The target is an HTH lysR-type domain-containing protein.

Target sequence: MNRRLPPLNALKAFEAAARHGNFSAAASALYVTHGAISRQIQQLEQWLGVELFERHGRRVRLSAAGQSYLPAIQAALDSIAGATEKLTARKQGRRLNINVTPTLAMHWLLPRLTRFQLRYPGVELRLATSDASINK

Starting binder sequence: SEEDEEMERLFDIRLRGMYAALEILEQIVRQIKFRYGGNPGNREIVRDAIAMAEDLRREVRRSDERYDEFLEEVEERRRQ

In silico complex, binder last:
Amino acid sequence: MNRRLPPLNALKAFEAAARHGNFSAAASALYVTHGAISRQIQQLEQWLGVELFERHGRRVRLSAAGQSYLPAIQAALDSIAGATEKLTARKQGRRLNINVTPTLAMHWLLPRLTRFQLRYPGVELRLATSDASINK
Amino acid sequence: SEEDEEMERLFDIRLRGMYAALEILEQIVRQIKFRYGGNPGNREIVRDAIAMAEDLRREVRRSDERYDEFLEEVEERRRQ
């Protein structure tokens, strides 16, 4: 049986925009341009035939349809992420692997991660930088 | 004005770093929930990871609100 699914990248854009409340924030979180987020949201809305957001300046708010759709999309993305983590866990051991992209993010991360690791030294964090590969 | 444009650039740069950091903290929370969240003996590490991300989220919200307030002030000056 063929699954009828909207574009998966558009679902990711929808979830990030809903979580952050503006398209620039979603773009930053997903390491793409504002135009890419806007295009993905527009594609999703066209595919669904409904608007998911109402725009106010820099900010967006979920429409009623967006509010009803979001929990299912978040659960689906979390399920995929969980299955992926389970599949790769035995090769990674207890290490958490994290992509760190912009240098300015470290300013906000480092104090918090340091405090967390002091309390939970058994949790190993591995940070990788990938700034150069974000905007293509 | 040039001063207003420079301030907008500074808000934008700061917020982009903060949003990227928040996404990374949310990735950490998801991984910790997956690896530790099935065992009630690990509730503290999961709770503390969530709190860490929420602390940054509050900072992001405040900074984003200040940027909105700044933009409204610029608009108000232009109407006068």
């Amino acid at each position: 049986m063929n699954r009828r699914l909207p574009p998966l990248n558009a679902l990711k854009a929808f979830e990030a925009a809903a979580r952050h409340g503006n398209f620039s924030a979603a773009a930053s979180a997903l390491y793409v341009t504002h135009g890419a987020i806007s295009r993905q949201i527009q594609q999703l809305e066209q595919w669904l035939g409904v608007e998911l957001f109402e725009r106010h300046g820099r900010r967006v708010r979920l429409s009623a349809a967006g509010q009803s759709y979001l929990p299912a999309i978040q659960a689906a993305l979390d399920s995929i992420a969980g299955a992926t983590e389970k599949l790769t866990a035995r090769k990674q051991g207890r290490r958490l692997n994290i992509n760190v992209t912009p240098t300015l993010a470290m300013h906000w991360l480092l104090p918090r991660l340091t405090r967390f690791q002091l309390r939970y030294p058994g949790v190993e964090l591995r940070l990788a930088t990938s700034d150069a590969s974000i905007n293509k | 004005s040039e001063e207003d444009e420079e301030m907008e650039r500074l808000f934008d740069i700061r917020l982009r770093g903060m949003y990227a950091a928040l996404e990374i903290l949310e990735q950490i929370v998801r991984q910790i929930k997956f690896r530790y969240g099935g065992n009630p003996g690990n509730r503290e590490i999961v709770r503390d990871a969530i709190a860490m991300a929420e602390d940054l989220r509050r900072e992001v919200r405040r900074s984003d609100e200040r940027y909105d307030e700044f933009l409204e002030e610029v608009e108000e000056r232009r109407r006068q």

All structures here are computed, so every effect on binding is a prediction rather than a measurement.

Does tryptophan in place of the binder's Tyr19 raise binding?

It doesn't; predicted binding is flat. Both rings lie against target His20 and Ala25, and losing tyrosine's hydrogen bond to target Asn22 appears to cost little. The starting binder remains the parent, the best design so far, on which the next substitution is made.

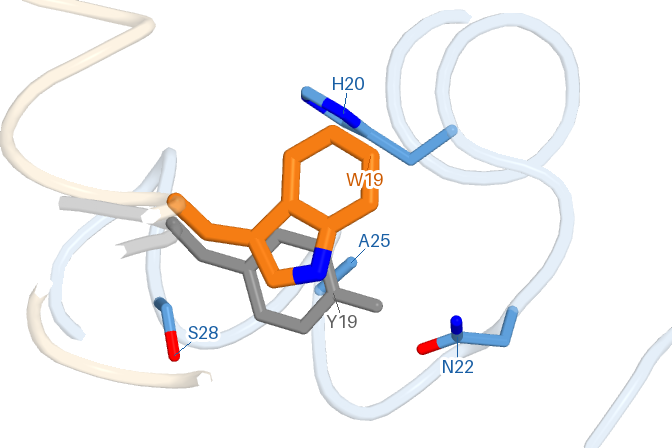
Tryptophan (orange) in place of binder Tyr19 (gray), with target His20, Asn22 and Ala25 (blue). Only one of the repeated predictions is pictured each time, with dashes for its possible hydrogen bonds; a bond that most other predictions lack is treated as absent in the text.

Does tyrosine in place of Phe34 weaken or strengthen the binder's grip?

Neither: the modelled grip is essentially unchanged, and the parent stays. Phenylalanine touches target Gly82, Glu85 and Lys86, whereas tyrosine keeps only Lys86, suggesting that this ring's exact fit matters little.

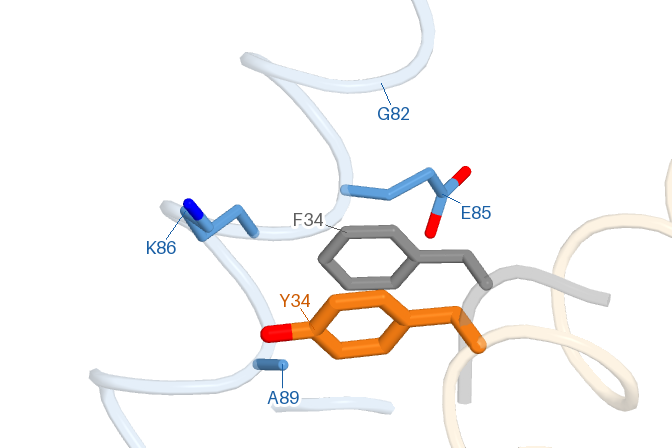
Tyrosine in place of binder Phe34, with target Gly82, Glu85 and Lys86.

Can tryptophan in place of binder Arg14 be regarded as beneficial?

No, it is predicted to be inconsequential and is not kept. Arginine rests against target Trp108, and tryptophan also reaches Leu104 and His107. Elsewhere, one hydrogen bond forms and another disappears. Touching more of the target brings no evident advantage here.

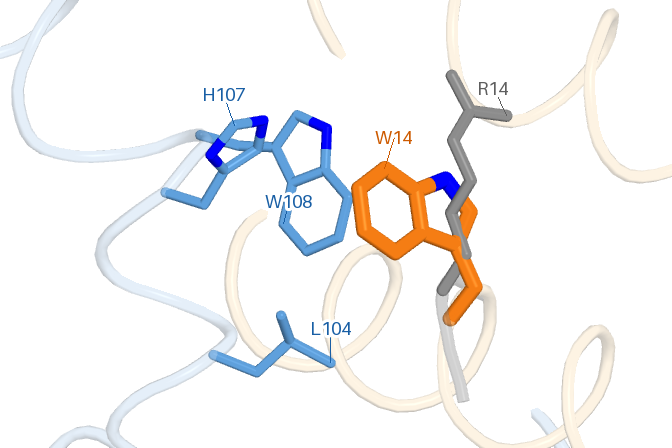
Tryptophan in place of binder Arg14, with target Leu104, His107 and Trp108.

True or false: would arginine in place of binder Gln31 favor binding?

True, predicted binding improves, and this design becomes the parent. Arginine preserves glutamine's contact with target Leu96 and its hydrogen bond to the Asn97 backbone. It adds a salt bridge to target Glu85, a hydrogen bond to Gln92 and contact with Ile98. Its long, positively charged side chain probably helps by reaching the acid while still holding the backbone.

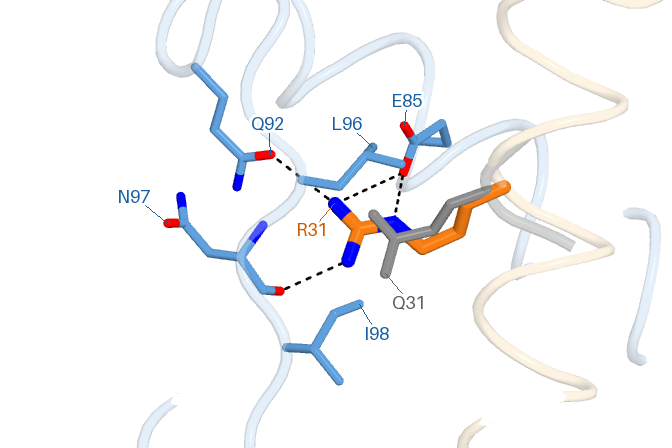
Arginine in place of binder Gln31, with target Glu85, Gln92, Leu96 and Asn97.

Do asparagine in place of binder Phe34 and methionine in place of Arg35 damage the interface?

Yes, predicted binding suffers, and neither is kept. Asparagine retains only target Glu85 of the ring's partners. Methionine touches target Arg94 and Leu96 but cannot reproduce arginine's salt bridge to Glu85 or its hydrogen bonds to the Gly93 and Arg95 backbones. Either substitution could be responsible.

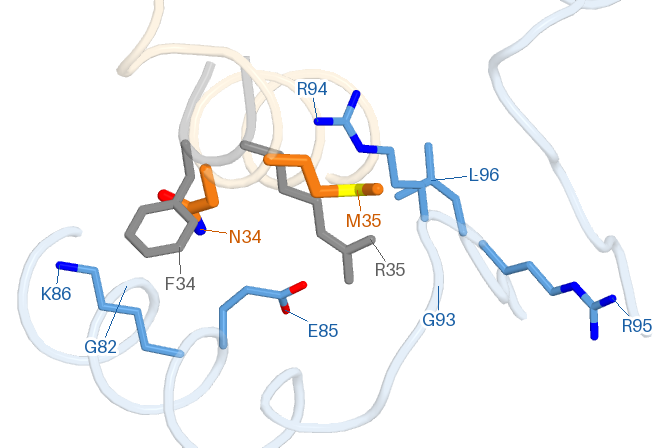
Asparagine and methionine in place of binder Phe34 and Arg35, with target Glu85, Gly93, Arg95 and Leu96.

How does tryptophan in place of binder Arg31 affect recognition of the target?

Recognition suffers in the model, so arginine stays. The ring lies against target Arg94, Arg95, Leu96, Val123 and Leu125, but gives up the salt bridge to Glu85 and the hydrogen bonds to Gln92 and Asn97. The added bulk apparently cannot repay those polar links.

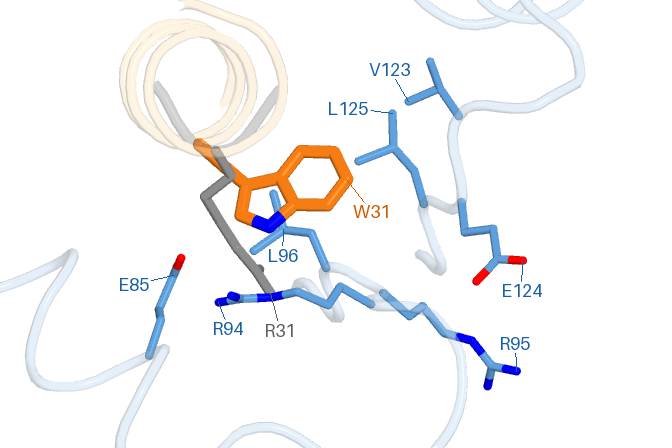
Tryptophan in place of binder Arg31, with target Glu85, Leu96, Val123 and Leu125.

Does glutamine in place of binder Ala20 raise binding?

It is predicted to, and this design is the new parent. Alanine reaches only target Pro102, while glutamine spans Pro102 and Tyr31. Binder Ile13 also gains contact with target Leu104. The longer side chain plausibly fills space between the two target loops while tolerating exposure to water.

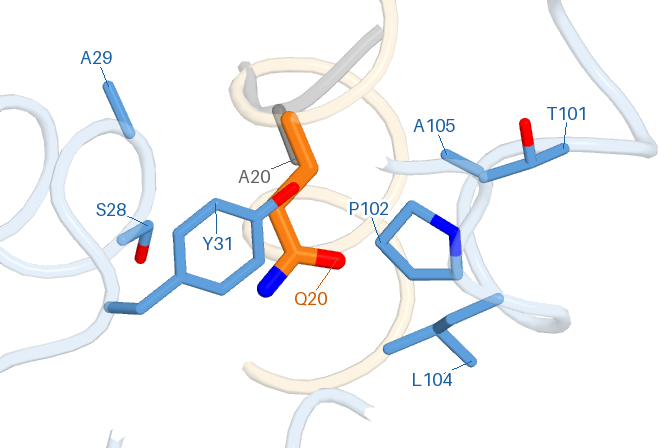
Glutamine in place of binder Ala20, with target Ser28, Tyr31 and Pro102.

Does methionine in place of Gln27 weaken or strengthen the binder's grip?

Neither: the computed grip is about the same, so glutamine stays. Methionine settles against target Ile98, which glutamine only grazes. The nonpolar pairing looks suitable, and the contacts do not explain why it earns nothing.

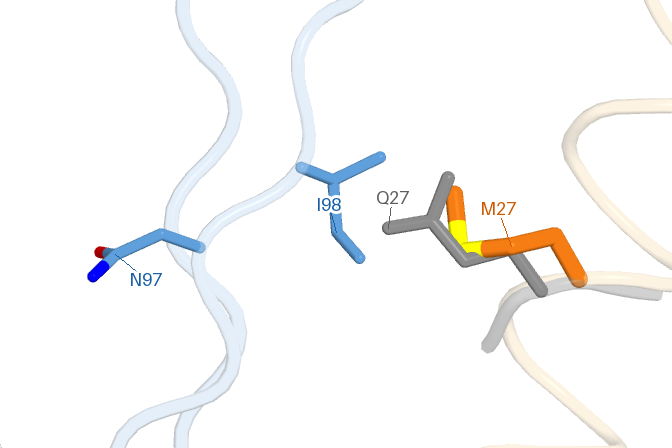
Methionine in place of binder Gln27, with target Asn97 and Ile98.

Can threonine in place of binder Ile13, together with phenylalanine in place of Leu56, be regarded as beneficial?

Yes, the pair is predicted to be beneficial, and both enter the parent. Leucine touches only target Arg112 in the outgoing parent, whereas phenylalanine meets both Arg112 and Trp108. Threonine largely gives up isoleucine's contact with target Leu104, and binder Asp55 loses its salt bridge to Arg112. An aromatic ring suits the flat surfaces of tryptophan and arginine, but the gain cannot be assigned to either substitution alone.

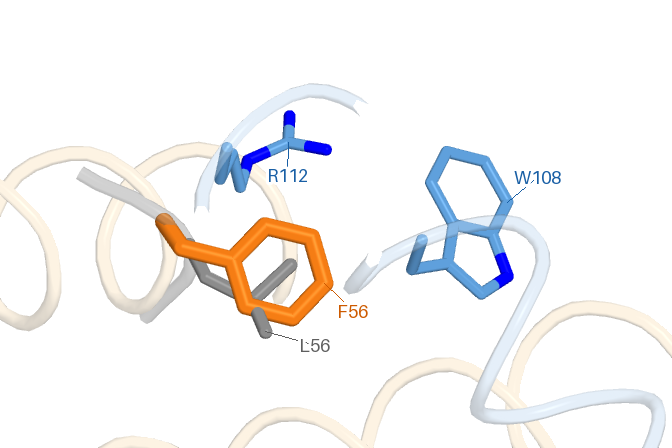
Phenylalanine in place of binder Leu56, with target Trp108 and Arg112.

True or false: would asparagine in place of binder Gln20, with alanine in place of Arg35, favor binding?

False; the pair strongly disfavors predicted binding and is dropped. The shorter asparagine keeps target Pro102 but loses Ser28 and Tyr31. Alanine makes no lasting contact, whereas arginine pairs with target Glu85, touches Ala89 and Leu96, and hydrogen-bonds to Gln92 and the backbone from Gly93 to Arg95. Losing that network looks costly, although both substitutions may contribute.

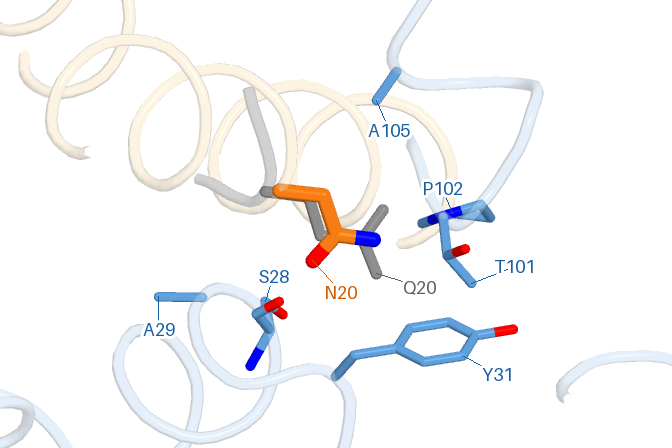
Asparagine in place of binder Gln20, with target Ser28, Tyr31 and Pro102.

Does tyrosine in place of binder Arg16 damage the interface?

Yes, binding is expected to suffer, and the parent stands. Tyrosine keeps arginine's contact with target Ser28 and adds Leu104. The substitution removes a positive charge, but the contacts themselves do not explain the decline.

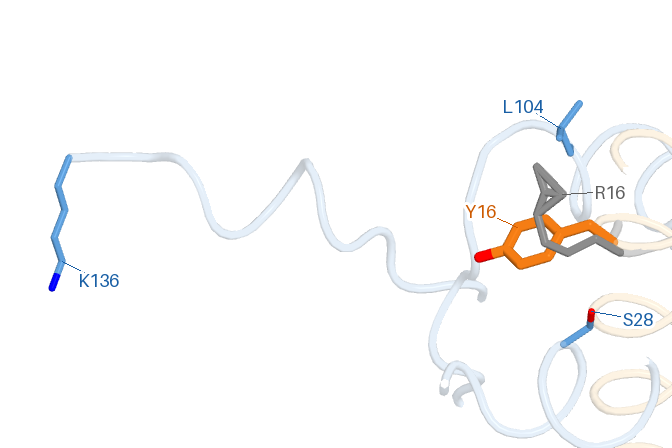
Tyrosine in place of binder Arg16, with target Ser28, Leu104 and Lys136.

What does aspartate in place of binder Phe56 do to recognition of the target?

Predicted recognition suffers, so phenylalanine stays. Aspartate forms a salt bridge with target Arg112 but loses contact with Trp108. Nonpolar cover for that tryptophan seems more valuable here than a charge pair.

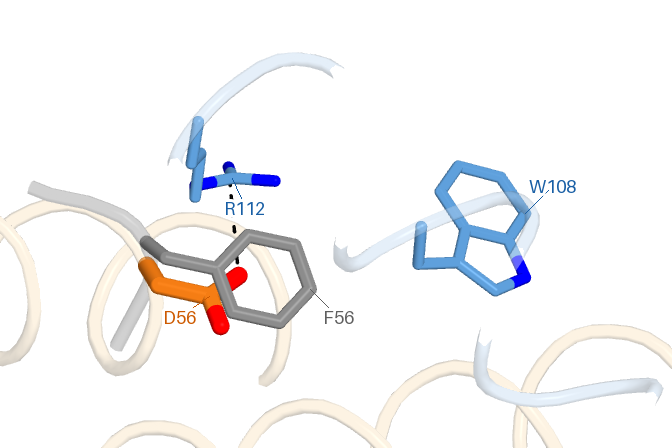
Aspartate in place of binder Phe56, with target Trp108 and Arg112.

Does isoleucine in place of binder Asp48 raise binding?

It doesn't; it lowers predicted binding and is set aside. Aspartate makes a salt bridge to target Arg119 and a hydrogen bond to Tyr120. Isoleucine touches both, along with Phe116, but can form neither bond, and binder Glu44 also loses its backbone hydrogen bond to Tyr120. This patch appears to need a polar partner.

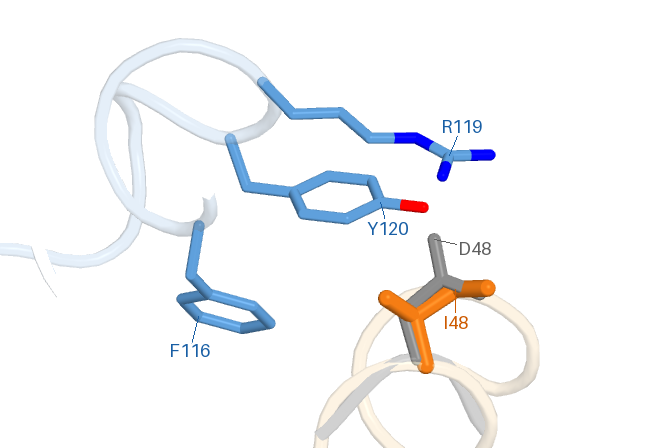
Isoleucine in place of binder Asp48, with target Phe116, Arg119 and Tyr120.

Do phenylalanine in place of Leu25 and asparagine in place of Asp64 weaken or strengthen the binder's grip?

They weaken the modelled grip greatly, and neither is kept. Phenylalanine retains leucine's contacts with target Leu109 and Leu113 and adds Arg112. Neutral asparagine hydrogen-bonds to target Arg59 but forfeits aspartate's salt bridges to Arg58 and Arg59 and its hydrogen bonds to Asn22 and Arg58. Binder Arg35 also loses its bridge to target Glu85. Lost charge pairing, crowding by the ring, or both could account for the drop.

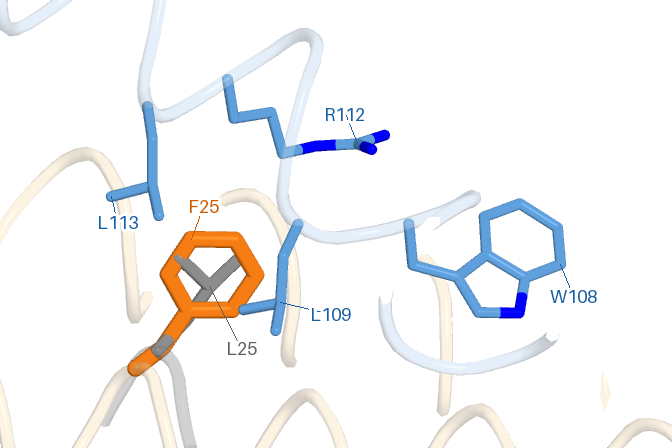
Phenylalanine in place of binder Leu25, with target Leu109, Arg112 and Leu113.

Can serine in place of binder Ile24 be regarded as beneficial?

No, it is predicted to be detrimental, and isoleucine stays. Serine exchanges nonpolar contact with target Val100 and Leu109 for a hydrogen bond to the Asn99 backbone. Binder Arg14 and Met18 also lose touch with target Trp108, as does binder Gln20 with target Pro102. A small polar group probably leaves this hydrophobic spot underfilled.

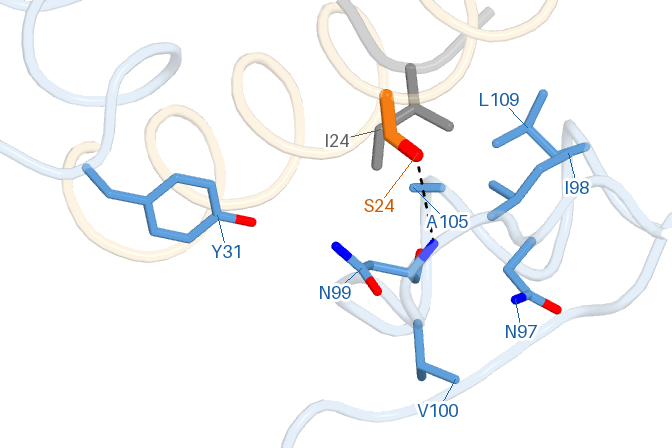
Serine in place of binder Ile24, with target Asn99, Val100 and Leu109.

True or false: would threonine in place of binder Arg31 favor binding?

False; it disfavors computed binding, and the parent is unchanged. Threonine still touches target Leu96, but the Glu85 salt bridge and the Asn97 backbone hydrogen bond are gone. Being short and uncharged, it presumably cannot serve either partner.

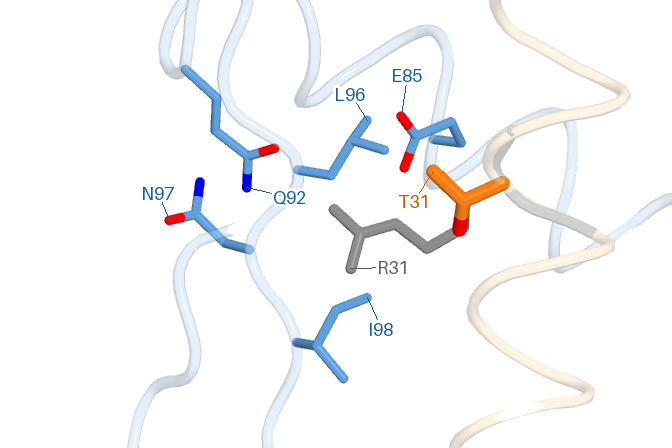
Threonine in place of binder Arg31, with target Glu85, Leu96 and Asn97.

Do asparagine in place of binder Arg35 and leucine in place of Phe56 damage the interface?

Yes, predicted binding suffers badly, and both are discarded. Arginine's network with target Glu85 and the stretch from Gln92 to Leu96 shrinks to a backbone hydrogen bond with Arg94. Binder Arg31 also lets go of target Asn97. Leucine still touches target Trp108 and Arg112, which points toward position 35 as the larger cost, though this design cannot separate the two.

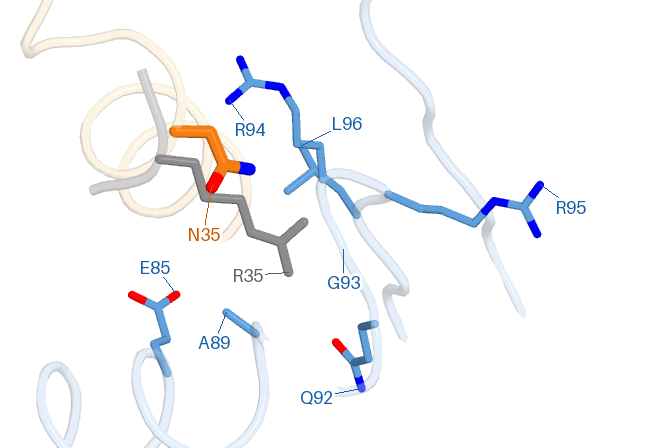
Asparagine in place of binder Arg35, with target Glu85, Gln92, Gly93, Arg94 and Arg95.

How does lysine in place of binder Arg31 affect recognition of the target?

Modelled recognition suffers, and arginine is retained. Lysine keeps the salt bridge to target Glu85 and touches Ile98, but loses Leu96 and the Asn97 backbone hydrogen bond. Charge alone seems insufficient, since arginine's broad, branched tip can engage acid and backbone together.

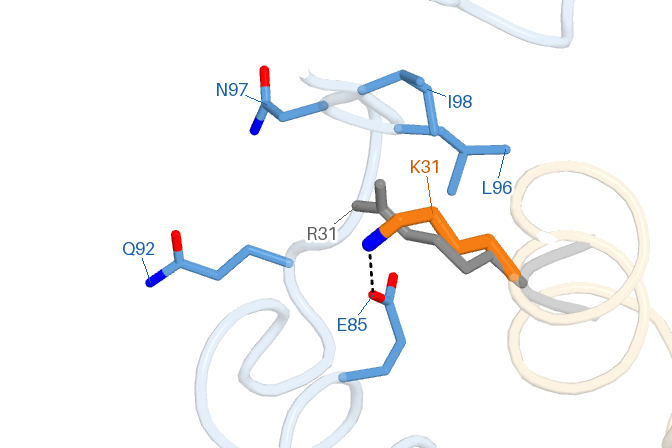
Lysine in place of binder Arg31, with target Glu85, Leu96, Asn97 and Ile98.

Does leucine in place of binder Glu23 raise binding?

It doesn't; it lowers predicted binding sharply, so glutamate stays. Leucine keeps the contact with target Ala29 but loses the salt bridge to Arg19, which now also lies close to binder Arg30. Removing the acid probably costs an attraction and leaves the positive charges repelling each other.

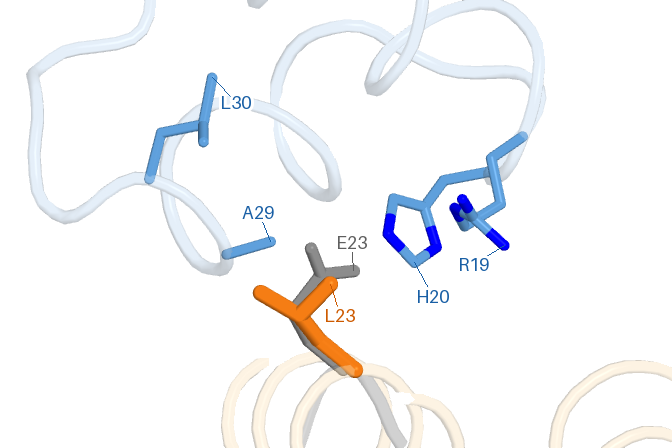
Leucine in place of binder Glu23, with target Arg19, His20 and Ala29.

Which design comes out best overall?

It is the one with threonine in place of Ile13, glutamine in place of Ala20, arginine in place of Gln31 and phenylalanine in place of Leu56. It is predicted to bind far better than the starting binder, and its interface is modelled with confidence.

Final binder sequence: SEEDEEMERLFDTRLRGMYQALEILEQIVRRIKFRYGGNPGNREIVRDAIAMAEDFRREVRRSDERYDEFLEEVEERRRQ

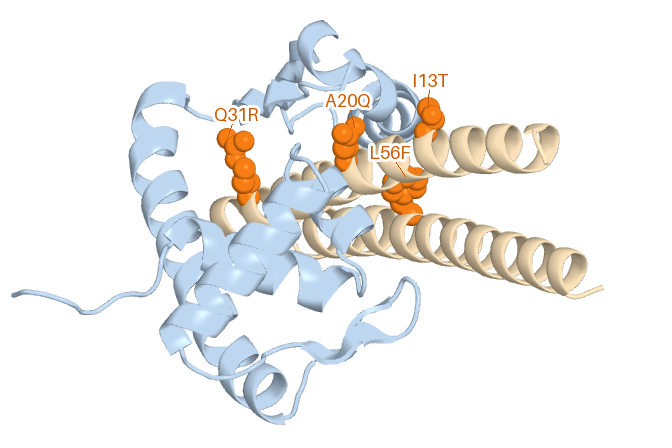
The whole final complex, with the target pale blue, the binder pale orange and the side chains that differ from the start as orange spheres.

What does this target want from a binder?

On the binder's first helix, the predictions favor arginine at 31, linking target Glu85 and the Asn97 backbone. Glutamine, tryptophan, threonine and lysine all do less well there. They also favor glutamine at 20, reaching target Tyr31 and Pro102, an acid at 23 facing target Arg19, and a hydrophobic side chain at 24 against target Val100 and Leu109. Arginine at 35 appears to anchor the target loop from Gly93 to Arg95, although it is only ever replaced alongside another residue.

On the second helix, they favor aspartate at 48 for target Arg119 and Tyr120, and a large nonpolar side chain such as phenylalanine at 56 for target Trp108 and Arg112. Binder Asp64, facing target Arg58 and Arg59, and Leu25 on the first helix also look worth keeping, though they are only changed together.

Binder positions 14, 19, 27 and 34 each tolerate a substitution without predicted gain, while tyrosine at 16 is disfavored. Above all, the predictions argue against trading established salt bridges and hydrogen bonds for nonpolar bulk, and against putting small polar side chains where the target offers hydrophobic surface.